# A nanobody against the strand face of LSm5

The target was U6 snRNA-associated Sm-like protein LSm5 from Asteraceae. The site lay mostly on β-strands, where nonpolar side chains sit among charged residues and backbone groups. A binder there had to cover the greasy surface while offering partners to any polar groups it buried.

Target sequence: MAHNPSQLLPSELIDRCIGSKIWVIMKGDKELVGTLKGFDVYVNMVLEDVTEYEITPEGRRITKLDQILLNGNNIAILVPGGSPDPE

Starting nanobody: QVQLVESGGGLVQAGGSLRLSCAASGFVDGIVVDYWYRQAPGKEREWVAAIWVSSGTPRYADSVKGRFTISRDNAKNTVYLQMNSLKPEDTAVYYCNVDVQVSGYRLKSYWGQGTQVTVSA

Predicted starting complex, target first:
């Protein structure tokens, strides 16, 4: 079966991000940047060296986390290699 | 609070097979992902395979796809790496690694002490 390089499955795009920085925009007011350690078929993800950005009425809150598990249901957008504004 | 003990390493000729085991003990209920890594002398540790506990989804590095199979016995909290068609390039210390859910979405990572695999020509 021939693979069509111009049409990547979503899992193939995420697979190419393993070991690299990924910007994850969550449903709600949270965004994360971390190194993708792995993911499953439901796009649950393990991230390491994570910076969490949350927009609150008092301003942007930044939290550092070592390793986290993200539920795939809470992810809105994945951005390979990207990040929010410089801080 | 999770202890990992690898076993099953040894000396094997190229083309042969080995099965590695990683027995987990302690606070094992929180394990979400099991990994195998390896490190050859003078090289950085590299990822080999992973298996997610809840879904059973395996994933493999390109260098081992089709030759290695990761599996998990949930009743024994033991992860296996079946290594077939071994090559001298597979020679390394193999490490078991687990990510454990400890609080909400936070994880803590635990490592075994490693088991030596040597593949002779």

Residues were numbered sequentially along each chain, without an antibody numbering scheme. All structures and outcomes were computed, and none was measured in an assay.

In the starting model, the binder's CDR2 lay against target residues Phe39 to Tyr42, and its CDR3 ran alongside target Gln67 to Leu69. Binder Tyr35, Asn97 and Asp99 gathered around target Lys37. This design was the initial running best.

## The CDR2 and CDR3 contacts

With T57I, the binder's predicted hold on the target loosened sharply. Binder Thr57, in CDR2, had rested against target Asp40 and Val41, but the isoleucine candidate could not be placed reliably. A larger side chain with no hydroxyl may have been a poor neighbour for the aspartate.

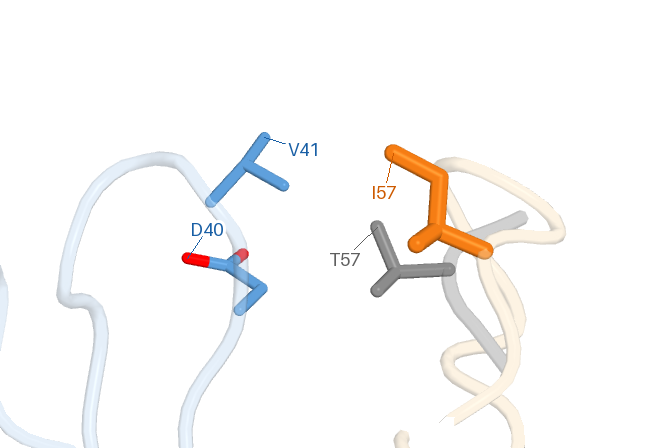
T57I beside target Asp40 and Val41, with the old side chain in gray, the new one in orange and target residues in blue. The close-ups each come from a single predicted structure, whose polar contacts are dashed; the discussion ignores those that don't recur across predictions.

Judged against the running best, the candidate combining T57V, Q101H, Y105I and L107N had a far looser predicted hold. Besides the Thr57 contacts, it altered much of the CDR3 interface. Binder Gln101 had grazed target Leu69, Tyr105 had hydrogen-bonded to target Glu52, and Leu107 had packed against target Val46, Gln67, Ile68 and Leu69. No dependable pose emerged, and the loss could not be assigned to any one substitution.

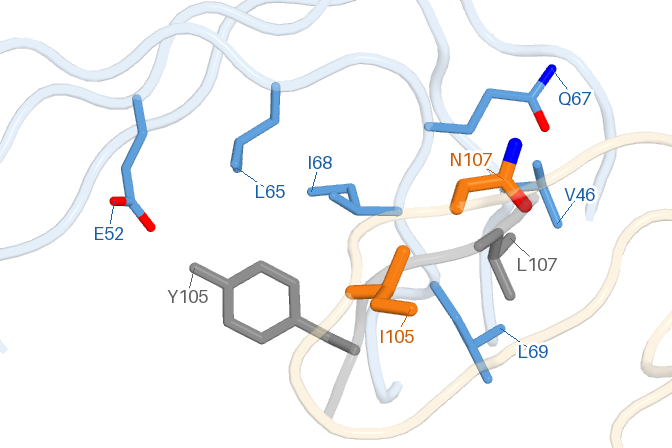
L107N and Y105I laid onto the earlier design's pose, near target Val46, Glu52, Ile68 and Leu69.

The combination of D34E, W52F, Y105R and R106L looked like an improvement in the prediction and became the running best. Binder Phe52 covered target Gly38, Phe39, Asp40 and Val46, giving up the tryptophan's wider reach and its hydrogen bond to the Phe39 backbone. Binder Arg105 replaced the tyrosine's hydrogen bond to target Glu52 with a salt bridge, while keeping the packing on Ile68 and the backbone pairing with Leu69. Binder Glu34 made no lasting contact, and Leu106 only brushed the target. Binder Thr57 also gained a hydrogen bond to the target Val41 backbone. This candidate alone could not show which substitution mattered.

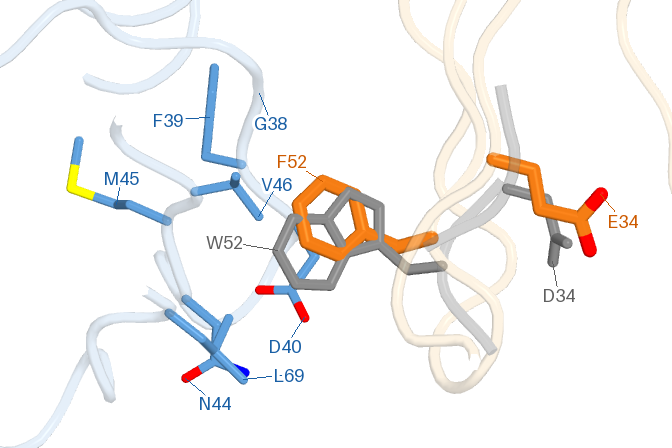
W52F and D34E, shown with target residues including Gly38, Phe39, Asp40 and Val46.

Modeling suggested that, upon S55T, the binder retained about the same affinity. Binder Ser55, in CDR2, had only skimmed target Asp40 and Tyr42, and threonine packed against both. The added methyl group brought no evident benefit, and serine was kept.

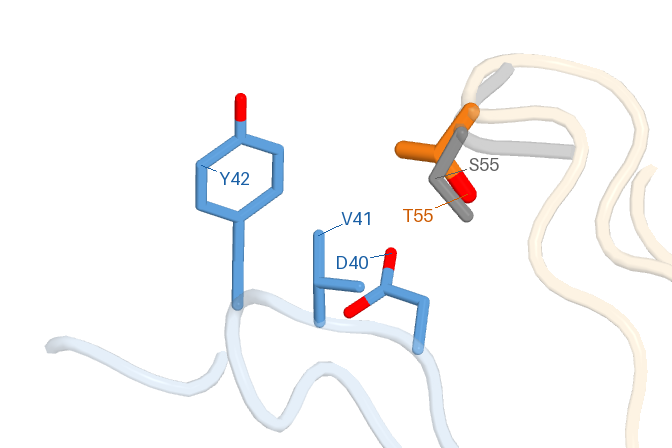
S55T near target Asp40, Val41 and Tyr42.

## Around target Lys37 and the neighbouring strands

With Y35L in place, the binder was predicted to underperform the running best. Both tyrosine and leucine at this CDR1 position packed against target Lys37, so the contacts did not explain the difference. An aromatic ring may simply have been the better surface for a lysine's long chain and positive charge.

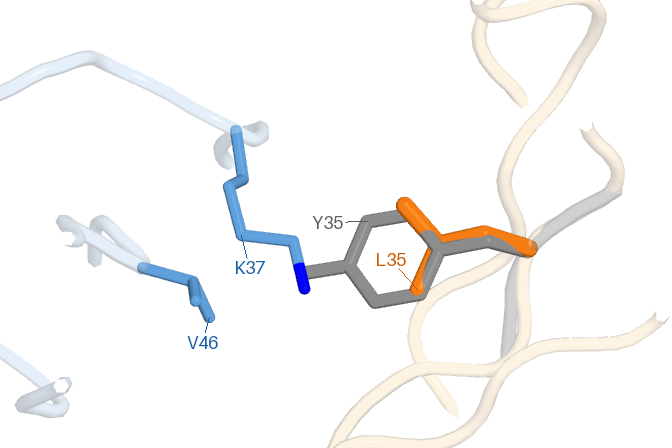
Y35L with target Lys37 and Val46.

L107G greatly loosened the computed hold. Binder Leu107 had packed against target Val46, Gln67, Ile68 and Leu69 while pairing its backbone with Gln67. The glycine candidate had no reliable pose. Removing the side chain probably left the nonpolar patch uncovered and made this stretch of CDR3 too flexible to pair well.

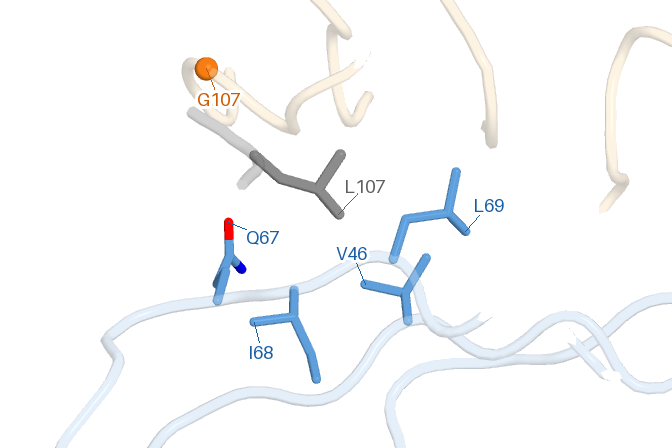
L107G opposite target Val46, Gln67, Ile68 and Leu69.

Judged against the running best, which now carried Phe52 and Arg105, the T57I candidate had a looser predicted hold. Isoleucine still touched target Val41 but lost the threonine's hydrogen bond to that backbone and its packing on Asp40. Binder Arg59 also lost a hydrogen bond to the target Phe39 backbone. Isoleucine had thus fared poorly in both backgrounds, suggesting that extra nonpolar bulk did not suit this spot.

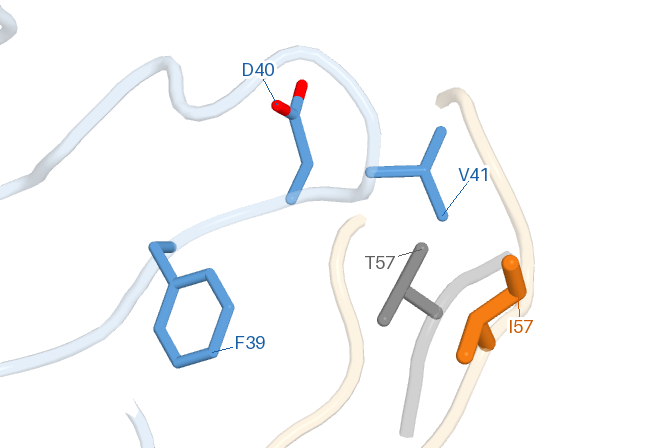
T57I beside target Phe39, Asp40 and Val41.

D99E looked like a step backward in the model. At this CDR3 position, glutamate preserved the aspartate's salt bridge with target Lys37, but binder Arg59 lost its hydrogen bond to the target Phe39 backbone. The longer side chain may have shifted the binder slightly while maintaining the ion pair.

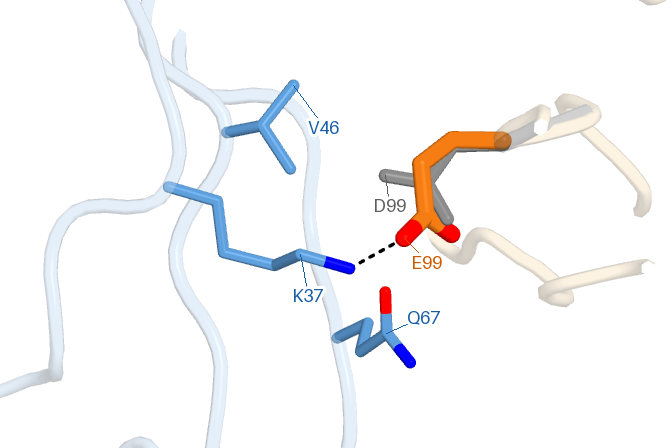
D99E with target Lys37, Val46 and Gln67.

Modeling suggested that, upon F52R, the binder lost much of its affinity. Binder Phe52 had lain across target Gly38, Phe39, Asp40 and Val46, and the arginine candidate could not be positioned with confidence. Although Asp40 offered an opposite charge, this surface, which had accommodated both tryptophan and phenylalanine, appeared to call for an aromatic ring.

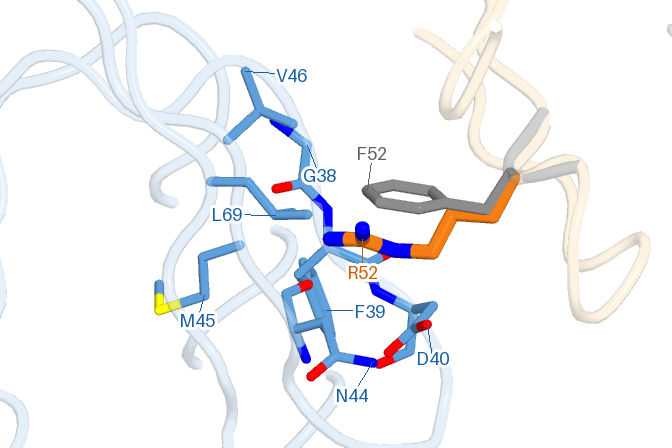
F52R laid onto the earlier design's pose, near target Gly38, Phe39, Asp40 and Val46.

## The CDR2 loop and the periphery

With S55L in place, the binder fell short of the running best in the prediction. Leucine packed against target Tyr42, which serine had only grazed, but binder Thr57 lost both its contact with Asp40 and its hydrogen bond to the Val41 backbone. Since threonine had been tolerated at position 55, the bulkier leucine probably displaced the loop.

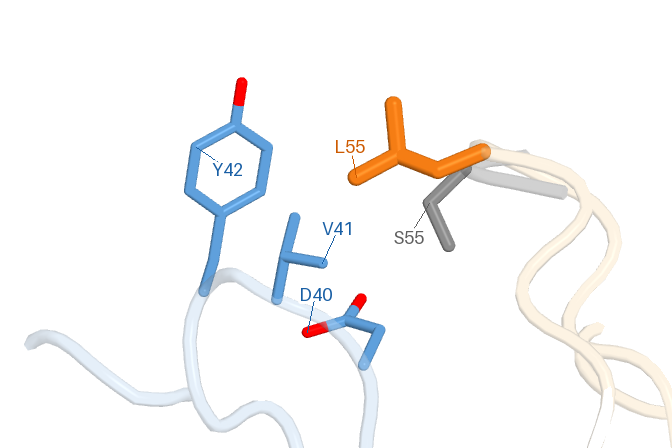
S55L near target Asp40, Val41 and Tyr42.

With P58T, the predicted hold tightened, and this candidate became the running best. Neither proline nor threonine at this CDR2 position made steady contact with the target, so the contacts offered no explanation. Removing the proline's constraint may have helped the flanking binder residues, Thr57 and Arg59, to settle.

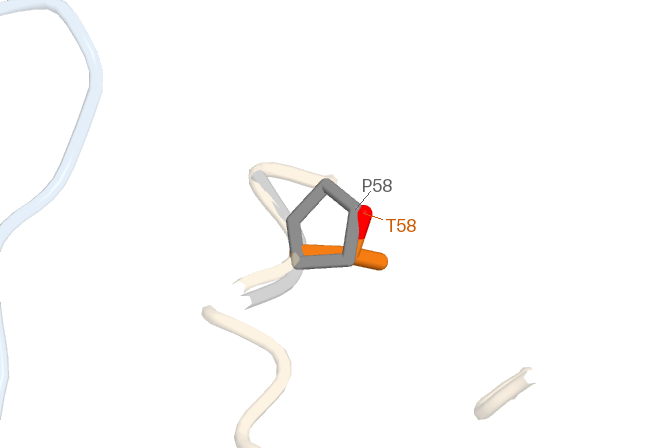
P58T, with no target residue close enough to be drawn.

Against the running best, the D29S candidate's computed hold was neither firmer nor looser. This CDR1 position had no persistent target contact with either residue, so its charge seemed to matter little. Aspartate was retained.

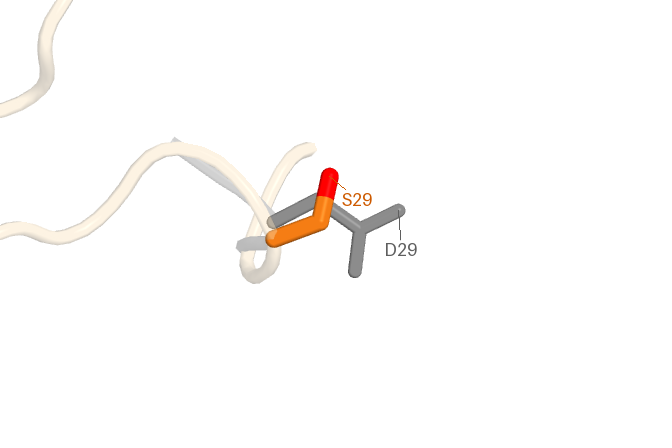
D29S, with no target residue within drawing range.

Together, V33N, S55D, T57S and R59G looked like a large step backward in the model. Binder Val33 and Ser55 had made only glancing contacts. Thr57, however, had hydrogen-bonded to the target Val41 backbone, and Arg59 had packed on target Ile18 and Phe39 while bonding to the Phe39 backbone. No trustworthy pose remained. Deleting the arginine side chain and placing an acid near target Asp40 were both plausible causes, but neither was tested alone.

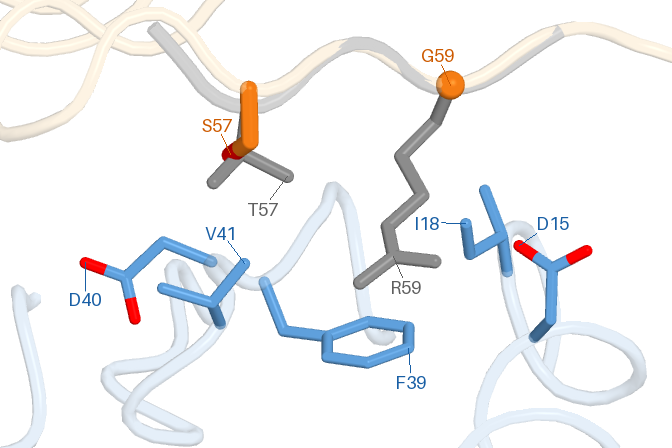
T57S and R59G laid onto the earlier design's pose, near target Ile18, Phe39, Asp40 and Val41.

Modeling indicated that, upon T57P, the binder lost a great deal of affinity. Proline still packed against target Asp40 and Val41 but, having no hydrogen-bond donor, could not bond to the Val41 backbone. The salt bridge to target Asp15 also passed from binder Lys65 to binder Arg59, hinting at a rearrangement. As with isoleucine, nonpolar contact alone seemed unable to replace threonine.

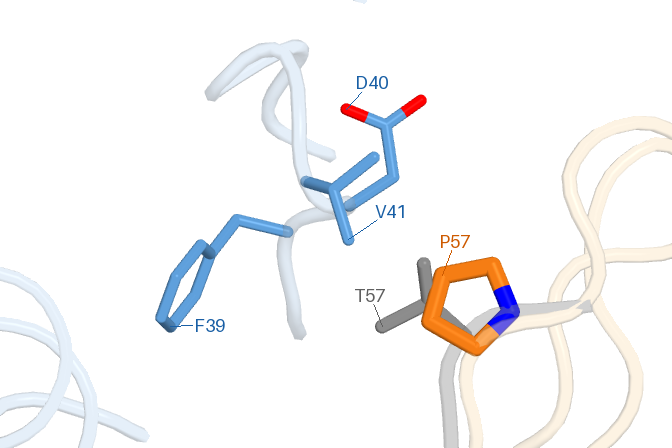
T57P beside target Phe39, Asp40 and Val41.

## CDR3 and CDR1

With R105Y restoring the starting residue, the binder was predicted to underperform the running best. Tyrosine kept the packing on target Ile68 and the backbone pairing with Leu69, and added contact with target Leu65. However, the salt bridge to target Glu52 disappeared, as did binder Val32's packing on Leu69. This single reversion supported a contribution from Arg105 to the earlier combined gain, probably through its charge.

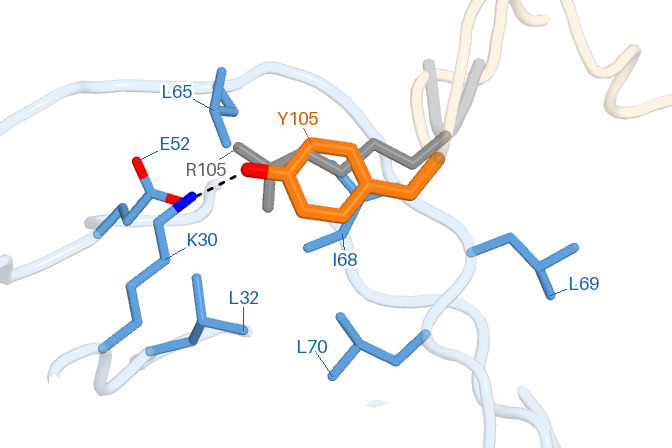
R105Y among target residues including Glu52, Leu65, Ile68 and Leu69.

With D99T, the modelled hold tightened, and the candidate became the running best. Threonine gave up the salt bridge to target Lys37 and only brushed target Gln67. New hydrogen bonds appeared elsewhere, from binder framework Tyr37 to target Lys37 and from binder Ser109 to target Gln67. A small neutral residue may have let these neighbours engage, and a salt bridge can return little once the cost of stripping water from its charges is paid.

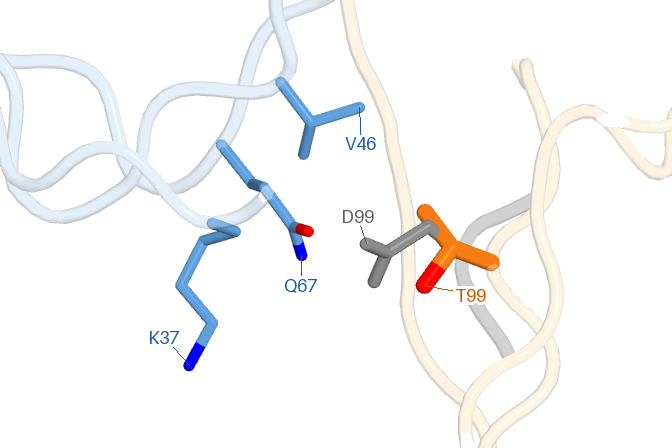
D99T with target Lys37, Val46 and Gln67.

Compared with the running best, the V28T candidate had an essentially unchanged predicted hold. Neither residue at this CDR1 position engaged the target steadily, and the swap of a methyl for a hydroxyl was not carried forward.

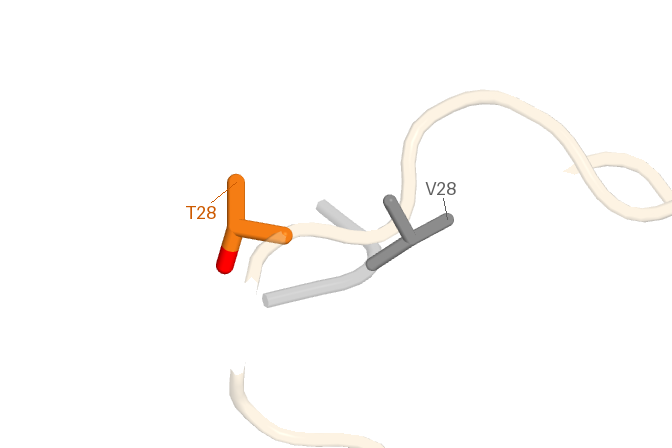
V28T, with no target residue near enough to be shown.

T99S looked like a wash in the prediction. Serine hydrogen-bonded to target Gln67, binder Asn97 bonded to target Lys37, and binder Thr57 gained packing on target Val41. In exchange, the hydrogen bonds from binder Tyr37 and Ser109 were lost, along with binder Val32's contact with target Leu69. The two polar networks appeared roughly equivalent, and threonine stayed.

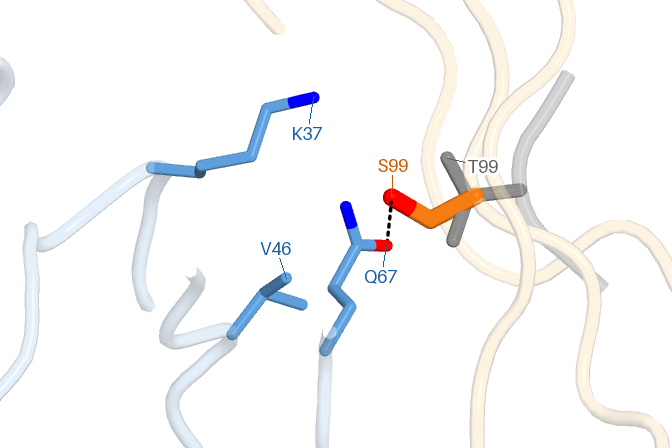
T99S with target Lys37, Val46 and Gln67.

## What the target wants from a binder

The best design overall carried D34E, W52F, P58T, D99T, Y105R and R106L. It was predicted to bind far better than the starting nanobody, although its modelled interface was only moderately confident.

Final sequence: QVQLVESGGGLVQAGGSLRLSCAASGFVDGIVVEYWYRQAPGKEREWVAAIFVSSGTTRYADSVKGRFTISRDNAKNTVYLQMNSLKPEDTAVYYCNVTVQVSGRLLKSYWGQGTQVTVSA

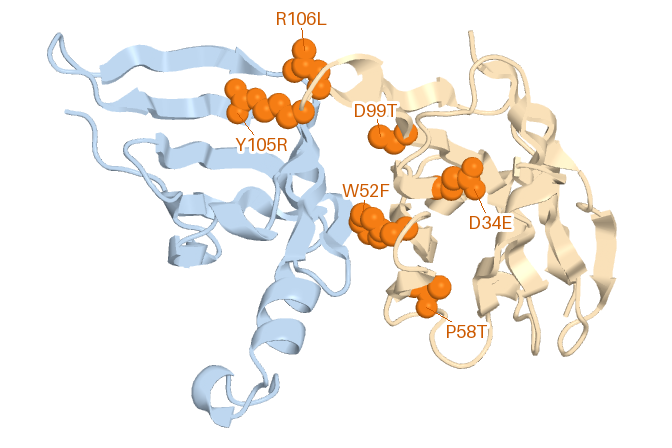
The whole final complex, with the target in pale blue, the binder in pale orange and side chains that differ from the start as orange spheres.

The predictions favored an interface carried by CDR2 and CDR3. In CDR2, they favored an aromatic residue at binder position 52 over target Gly38, Phe39 and Val46, and threonine at 57 to bond with the target Val41 backbone. Binder position 55 was best kept small, and threonine was preferred to proline at 58. Binder Arg59 lay against target Ile18 and Phe39, though it was never varied alone.

In CDR3, the models favored leucine at binder position 107 on the patch formed by target Val46, Ile68 and Leu69, and arginine at 105 facing target Glu52, with both residues pairing backbone to backbone with the target strand. Around target Lys37, they preferred tyrosine at binder position 35 and a small hydroxyl-bearing residue at 99 rather than an acid.

The changes they disfavored were arginine at binder position 52, leucine at 35 or 55, isoleucine or proline at 57, and glycine at 107. Added packing or a preserved salt bridge did not ensure a better prediction, so each substitution was best judged together with its effect on the surrounding contacts.